# Mutating a nanobody against a deazaflavin-dependent oxidoreductase

The target is a nitroreductase family deazaflavin-dependent oxidoreductase from Actinomycetes.

Target sequence: MADLFVNVLRGHQWLYEKSGGLVGHRLLFGNPTLLLRTVGRKSGKDRTNALTYARDGKDYLVTASNGGSVRPPGWLANVKAKGDCEIQVGSERIAVTGRATYPDDPEYARRWALVDKVNGGRYSAYQEKTSRPIAVVVLSPR

Starting nanobody, numbered sequentially rather than by an antibody scheme: QVQLVESGGGLVQVGGSLRLSCVVSGSIFSLGFVGWYRQAPGKRREMVADIISKRITAYAGSVKGRFTISRDNAKKTSYLQMNNVKPEDTGVYYCRLIFGGDYWGQGTQVTVSS

Every structure, gain, loss and neutral effect described here is a computational estimate, not a measurement.

## Step 1: V34→A + R55→K

With these mutations in CDR1 and CDR2, predicted binding is stronger than at the start, and the pair becomes the current lead. Neither valine nor alanine at binder position 34 makes a steady target contact. K55 keeps the positive charge and grazes target S131, whereas arginine has no consistent partner.

Elsewhere, binder I52 and I56 gain contacts with target Y108 and P103, respectively. Binder N73 gains a hydrogen bond to target E128, while binder L31 and G100 lose backbone hydrogen bonds to target E128 and K117. The added CDR2 packing may explain the gain, but neither mutation can be credited alone.

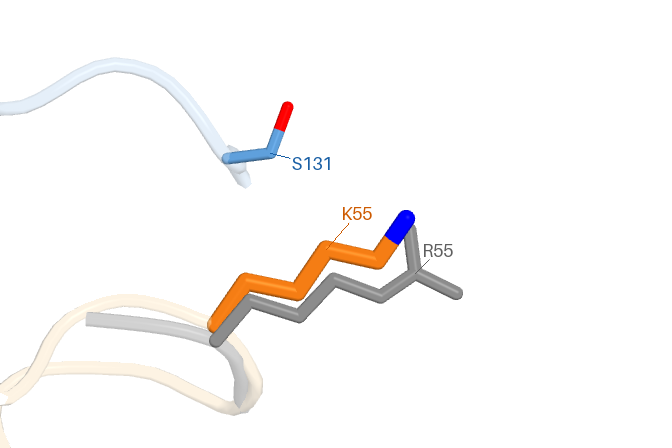
R55→K beside target S131, with the old side chain in gray, the new one in orange and the target in blue. In every panel, a dashed line is a polar contact in that particular model; the text counts only contacts that most of the models share.

## Step 2: G32→Y

This CDR1 mutation scores about level with the current lead and is not kept. Glycine only brushes target S124 and E128, while tyrosine lies against both and against A125. Binder K54 also reaches target E128, but binder N73 loses its hydrogen bond there, and binder I56 loses contact with target P103 and R132. The gains and losses may simply cancel.

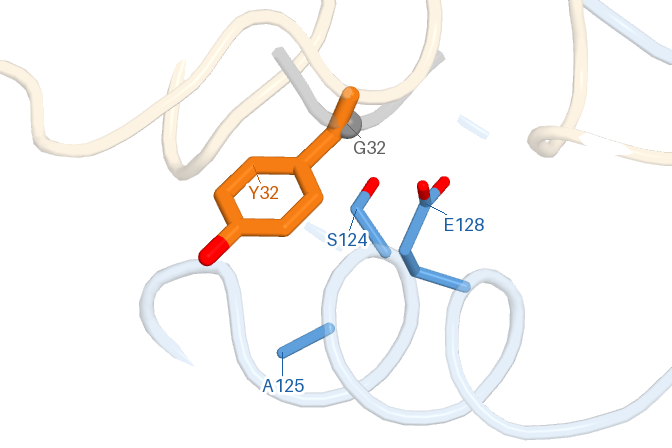
G32→Y with target S124, A125 and E128.

## Step 3: A58→V

Predicted affinity rises with A58→V, which joins the current lead. In CDR2, alanine hardly reaches target P103, whereas valine rests against it. Proline's ring offers a nonpolar surface, and valine's extra carbons plausibly cover it better. The gain comes despite the loss of a salt bridge between binder framework residue R71 and target E128.

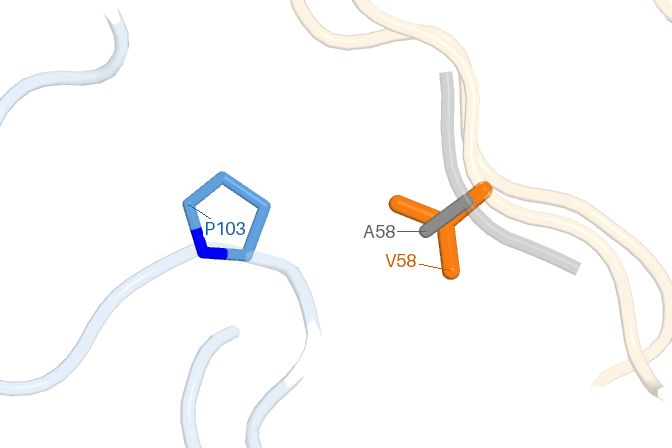
A58→V next to target P103.

## Step 4: F99→Y

Predicted binding is essentially unchanged by F99→Y, so phenylalanine stays. In CDR3, F99 sits against target helix residues S124 and A125, and tyrosine retains only the S124 contact. Its hydroxyl gains no hydrogen bond to the target, which suggests that the added polarity has little to offer here.

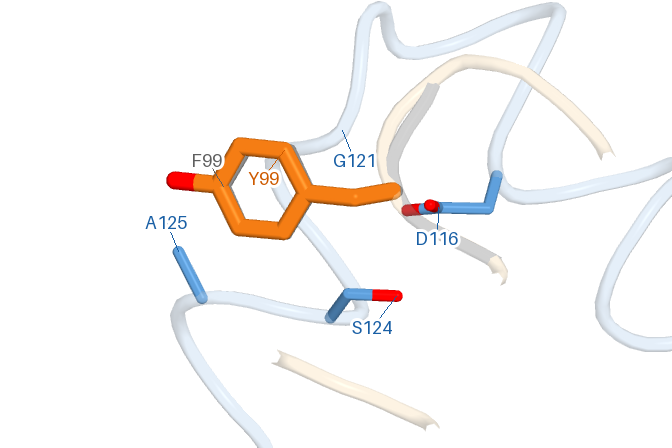
F99→Y among target D116, G121, S124 and A125.

## Step 5: F33→V

The F33→V variant scores far below the current lead and is dropped. In CDR1, F33 nestles against target Y108, A109 and W112, an aromatic and nonpolar patch on a helix. With valine, the nanobody cannot be placed reliably, so its new contacts are unknown. A short, branched side chain probably cannot cover the surface that the ring does.

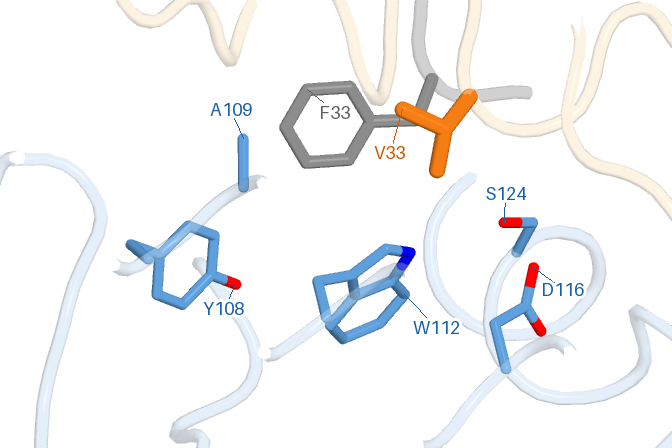
F33→V with target Y108, A109, W112, D116 and S124.

## Step 6: S53→K

Predicted affinity falls sharply with this CDR2 mutation, and the current lead stands. Serine lightly touches target Q127, E128 and T130. Lysine presses against E128 and T130 and hydrogen-bonds to their backbones. Binder R71 regains its salt bridge and binder G100 its backbone bond with target K117, while binder S30 trades its hydrogen bond to target E128 for packing.

These contacts do not explain so large a loss. One possibility is that fitting a long, charged side chain here costs more than its interactions return.

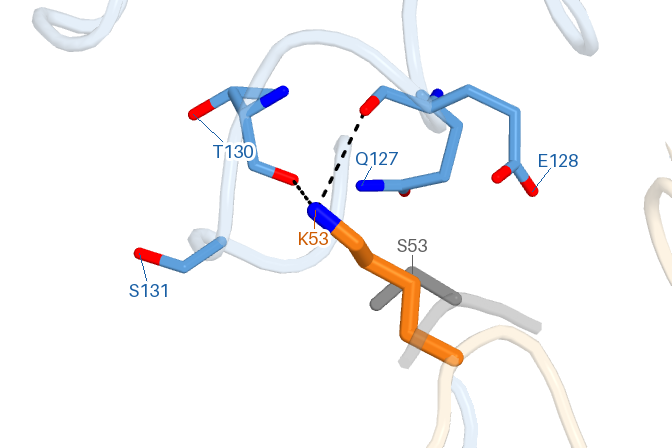
S53→K near target Q127, E128, T130 and S131.

## Step 7: R96→K

Predicted binding is much weaker after R96→K, so arginine is retained. This CDR3 residue only skims target A109 and R110, yet the lysine variant yields no dependable model of the complex. Positive charge alone is apparently insufficient. Arginine's flat guanidinium group may help organize the binder's own loop, although the target contacts cannot establish that.

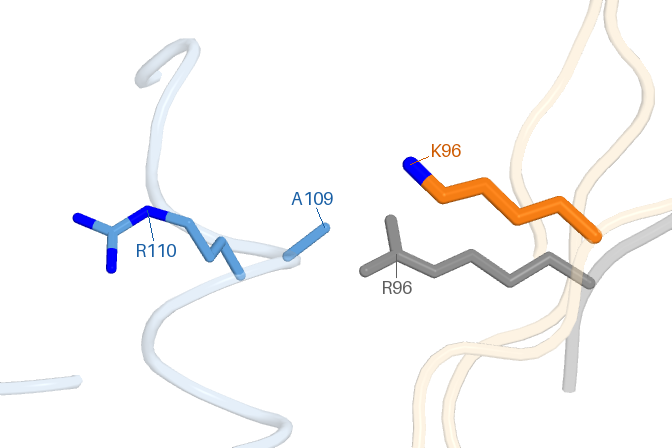
R96→K alongside target A109 and R110.

## Step 8: S53→G + I98→L

Together these mutations leave predicted affinity about where it is, and neither is carried forward. Glycine at binder position 53 keeps faint contact with target Q127 and E128, though not T130. In CDR3, leucine reproduces isoleucine's packing against target A109, W112 and A113 and its backbone hydrogen bond to target S124.

Around target E128, binder R71 gains a salt bridge and binder S30 exchanges a hydrogen bond for packing. The pair seems tolerated because one residue stays small and the other stays hydrophobic, though opposing effects could be hidden.

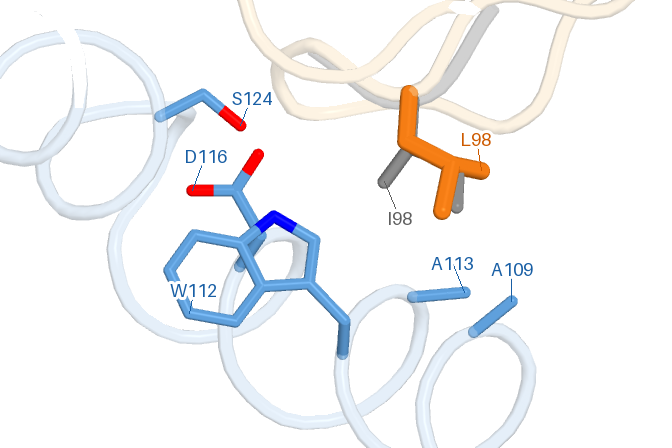
I98→L with target A109, W112, A113, D116 and S124.

## Step 9: D50→Y + G100→R

This pair scores below the current lead and is set aside. In CDR2, D50 makes only marginal contact with target A109, while tyrosine leans on target P103 and hydrogen-bonds to its backbone. In CDR3, arginine preserves glycine's backbone bond to target D116 and adds contact with target G120 and G121.

Binder R71 regains its salt bridge, but hydrogen bonds disappear from binder S30 to target E128 and from the binder's I98 backbone to target S124. Those losses may outweigh the additions, but this step cannot tell us which mutation is responsible.

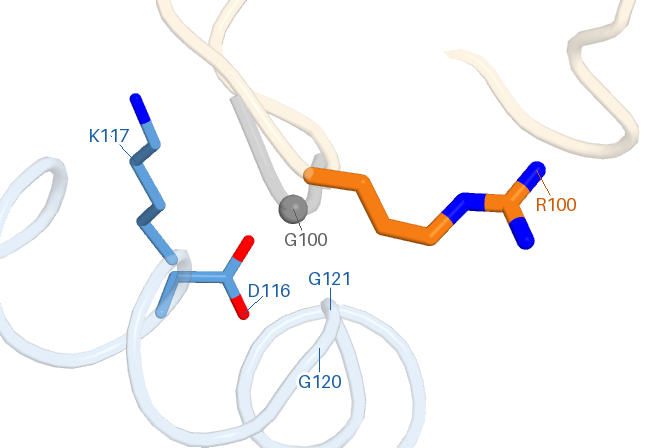
G100→R beside target D116, K117, G120 and G121.

## Step 10: I56→W

Tryptophan at this CDR2 position makes predicted binding weaker, so isoleucine remains. I56 contacts both P103 and P133 in the target's loops. Tryptophan keeps P133 and hydrogen-bonds to the backbone of target S131, but gives up P103. A compact hydrophobic side chain touching both prolines appears to be worth more than the new bond.

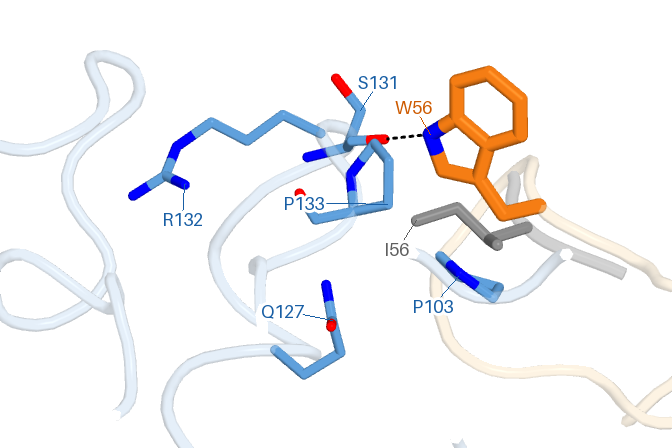
I56→W amid target P103, Q127, S131, R132 and P133.

## Step 11: S53→L

With S53→L, predicted affinity falls steeply, and the mutation is discarded. Serine sits at the edge of target Q127, E128 and T130, whereas the leucine variant has no trustworthy bound arrangement. Leucine is uncharged yet shares lysine's outcome, so bulk now looks like a better explanation than charge alone.

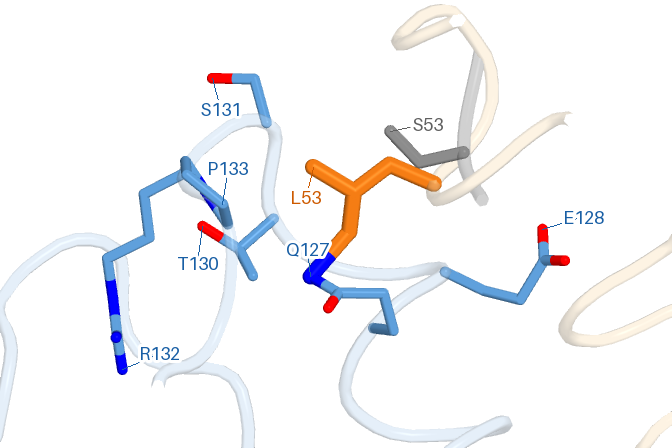
S53→L with target Q127, E128 and T130 through P133.

## Step 12: S53→D

Aspartate scores far below the current lead, which keeps its serine. The complex is too uncertain to show what replaces serine's light contacts. Repulsion from target E128 could contribute, but would not account for lysine or leucine. Limited room fits all three, as well as the tolerance of glycine in step 8.

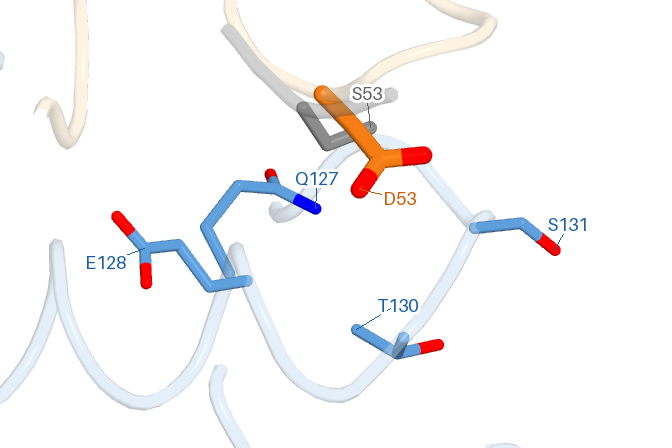
S53→D near target Q127, E128, T130 and S131.

## Step 13: F29→S

Predicted binding is stronger with F29→S, and this variant becomes the current lead. Neither residue at this CDR1 position holds a steady contact with the target, so the interface does not explain the gain. Replacing a large hydrophobic ring with a small polar group might change how the loop settles, but that is conjecture.

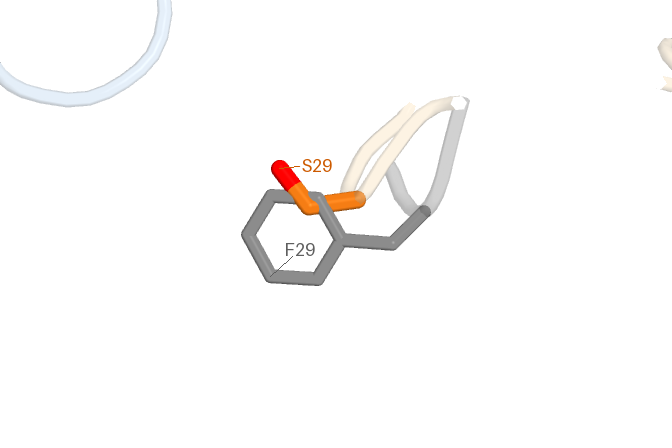
F29→S, with no target residue close enough to be drawn.

## Step 14: G100→E

Predicted affinity falls with G100→E, so glycine stays. Glutamate maintains the backbone hydrogen bond to target D116 and adds contact with target G120, while binder S53 settles against target E128. However, binder I98 loses its backbone bond to target S124, just as in step 9.

Since variants of opposite charge share this loss, adding a side chain may itself disturb CDR3. Glycine can adopt backbone shapes that are costly for other residues.

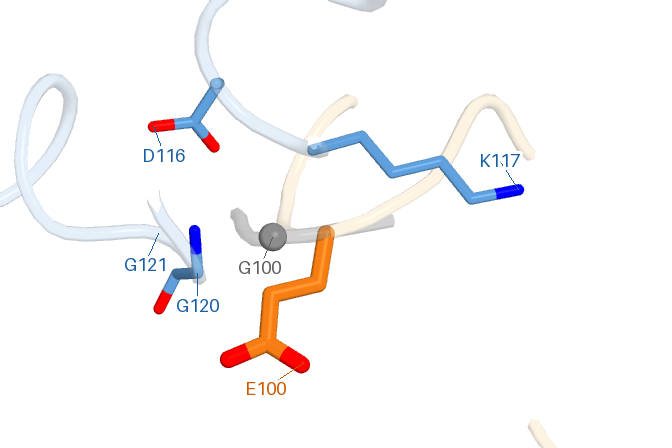
G100→E beside target D116, K117, G120 and G121.

## Step 15: S53→N + R96→G

Predicted binding is far weaker with this pair, and the current lead is unchanged. In the lead, binder S53 lightly contacts target Q127 and T130, and binder R96 grazes target A109 and R110. The variant cannot be positioned with confidence. Enlarging residue 53 and replacing R96 are each unfavorable in earlier steps, so either or both could be responsible.

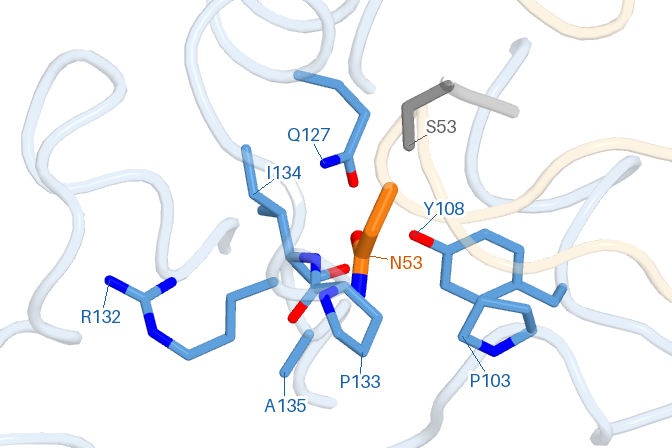
S53→N, laid onto the earlier design's pose, with target residues including P103, Y108, Q127, R132 and P133.

## The resulting design: F29→S + V34→A + R55→K + A58→V

The best design overall is the lead from step 13. It scores far above the starting nanobody, and its interface is predicted with confidence.

Final sequence: QVQLVESGGGLVQVGGSLRLSCVVSGSISSLGFAGWYRQAPGKRREMVADIISKKITVYAGSVKGRFTISRDNAKKTSYLQMNNVKPEDTGVYYCRLIFGGDYWGQGTQVTVSS

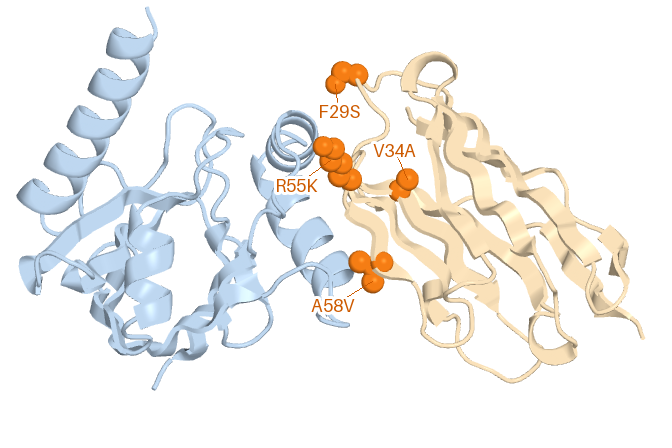
The whole final complex, with the target in pale blue, the binder in pale orange and side chains that differ from the start as orange spheres.

## What this target wants from a binder

The predictions favor hydrophobic coverage of two target surfaces. On the helix bearing Y108, A109, W112 and A113, they favor an aromatic ring at binder position 33 and an aliphatic side chain at 98. At target prolines P103 and P133, they favor the compact, branched binder residues I52, I56 and V58. Binder position 99 adds a ring against target S124, with phenylalanine and tyrosine performing alike.

Polar contacts complete the modelled interface. The backbones of binder G32, I98 and G100 hydrogen-bond to target E128, S124 and D116, respectively, and the salt bridge from binder R71 to target E128 is present again in the final model.

The predictions also favor a very small residue at binder position 53, arginine at 96, glycine at 100 and serine over phenylalanine at 29. They argue against shrinking F33 to valine, enlarging I56 to tryptophan, or adding bulk at 53 or 100, where extra contacts can accompany weaker predicted binding.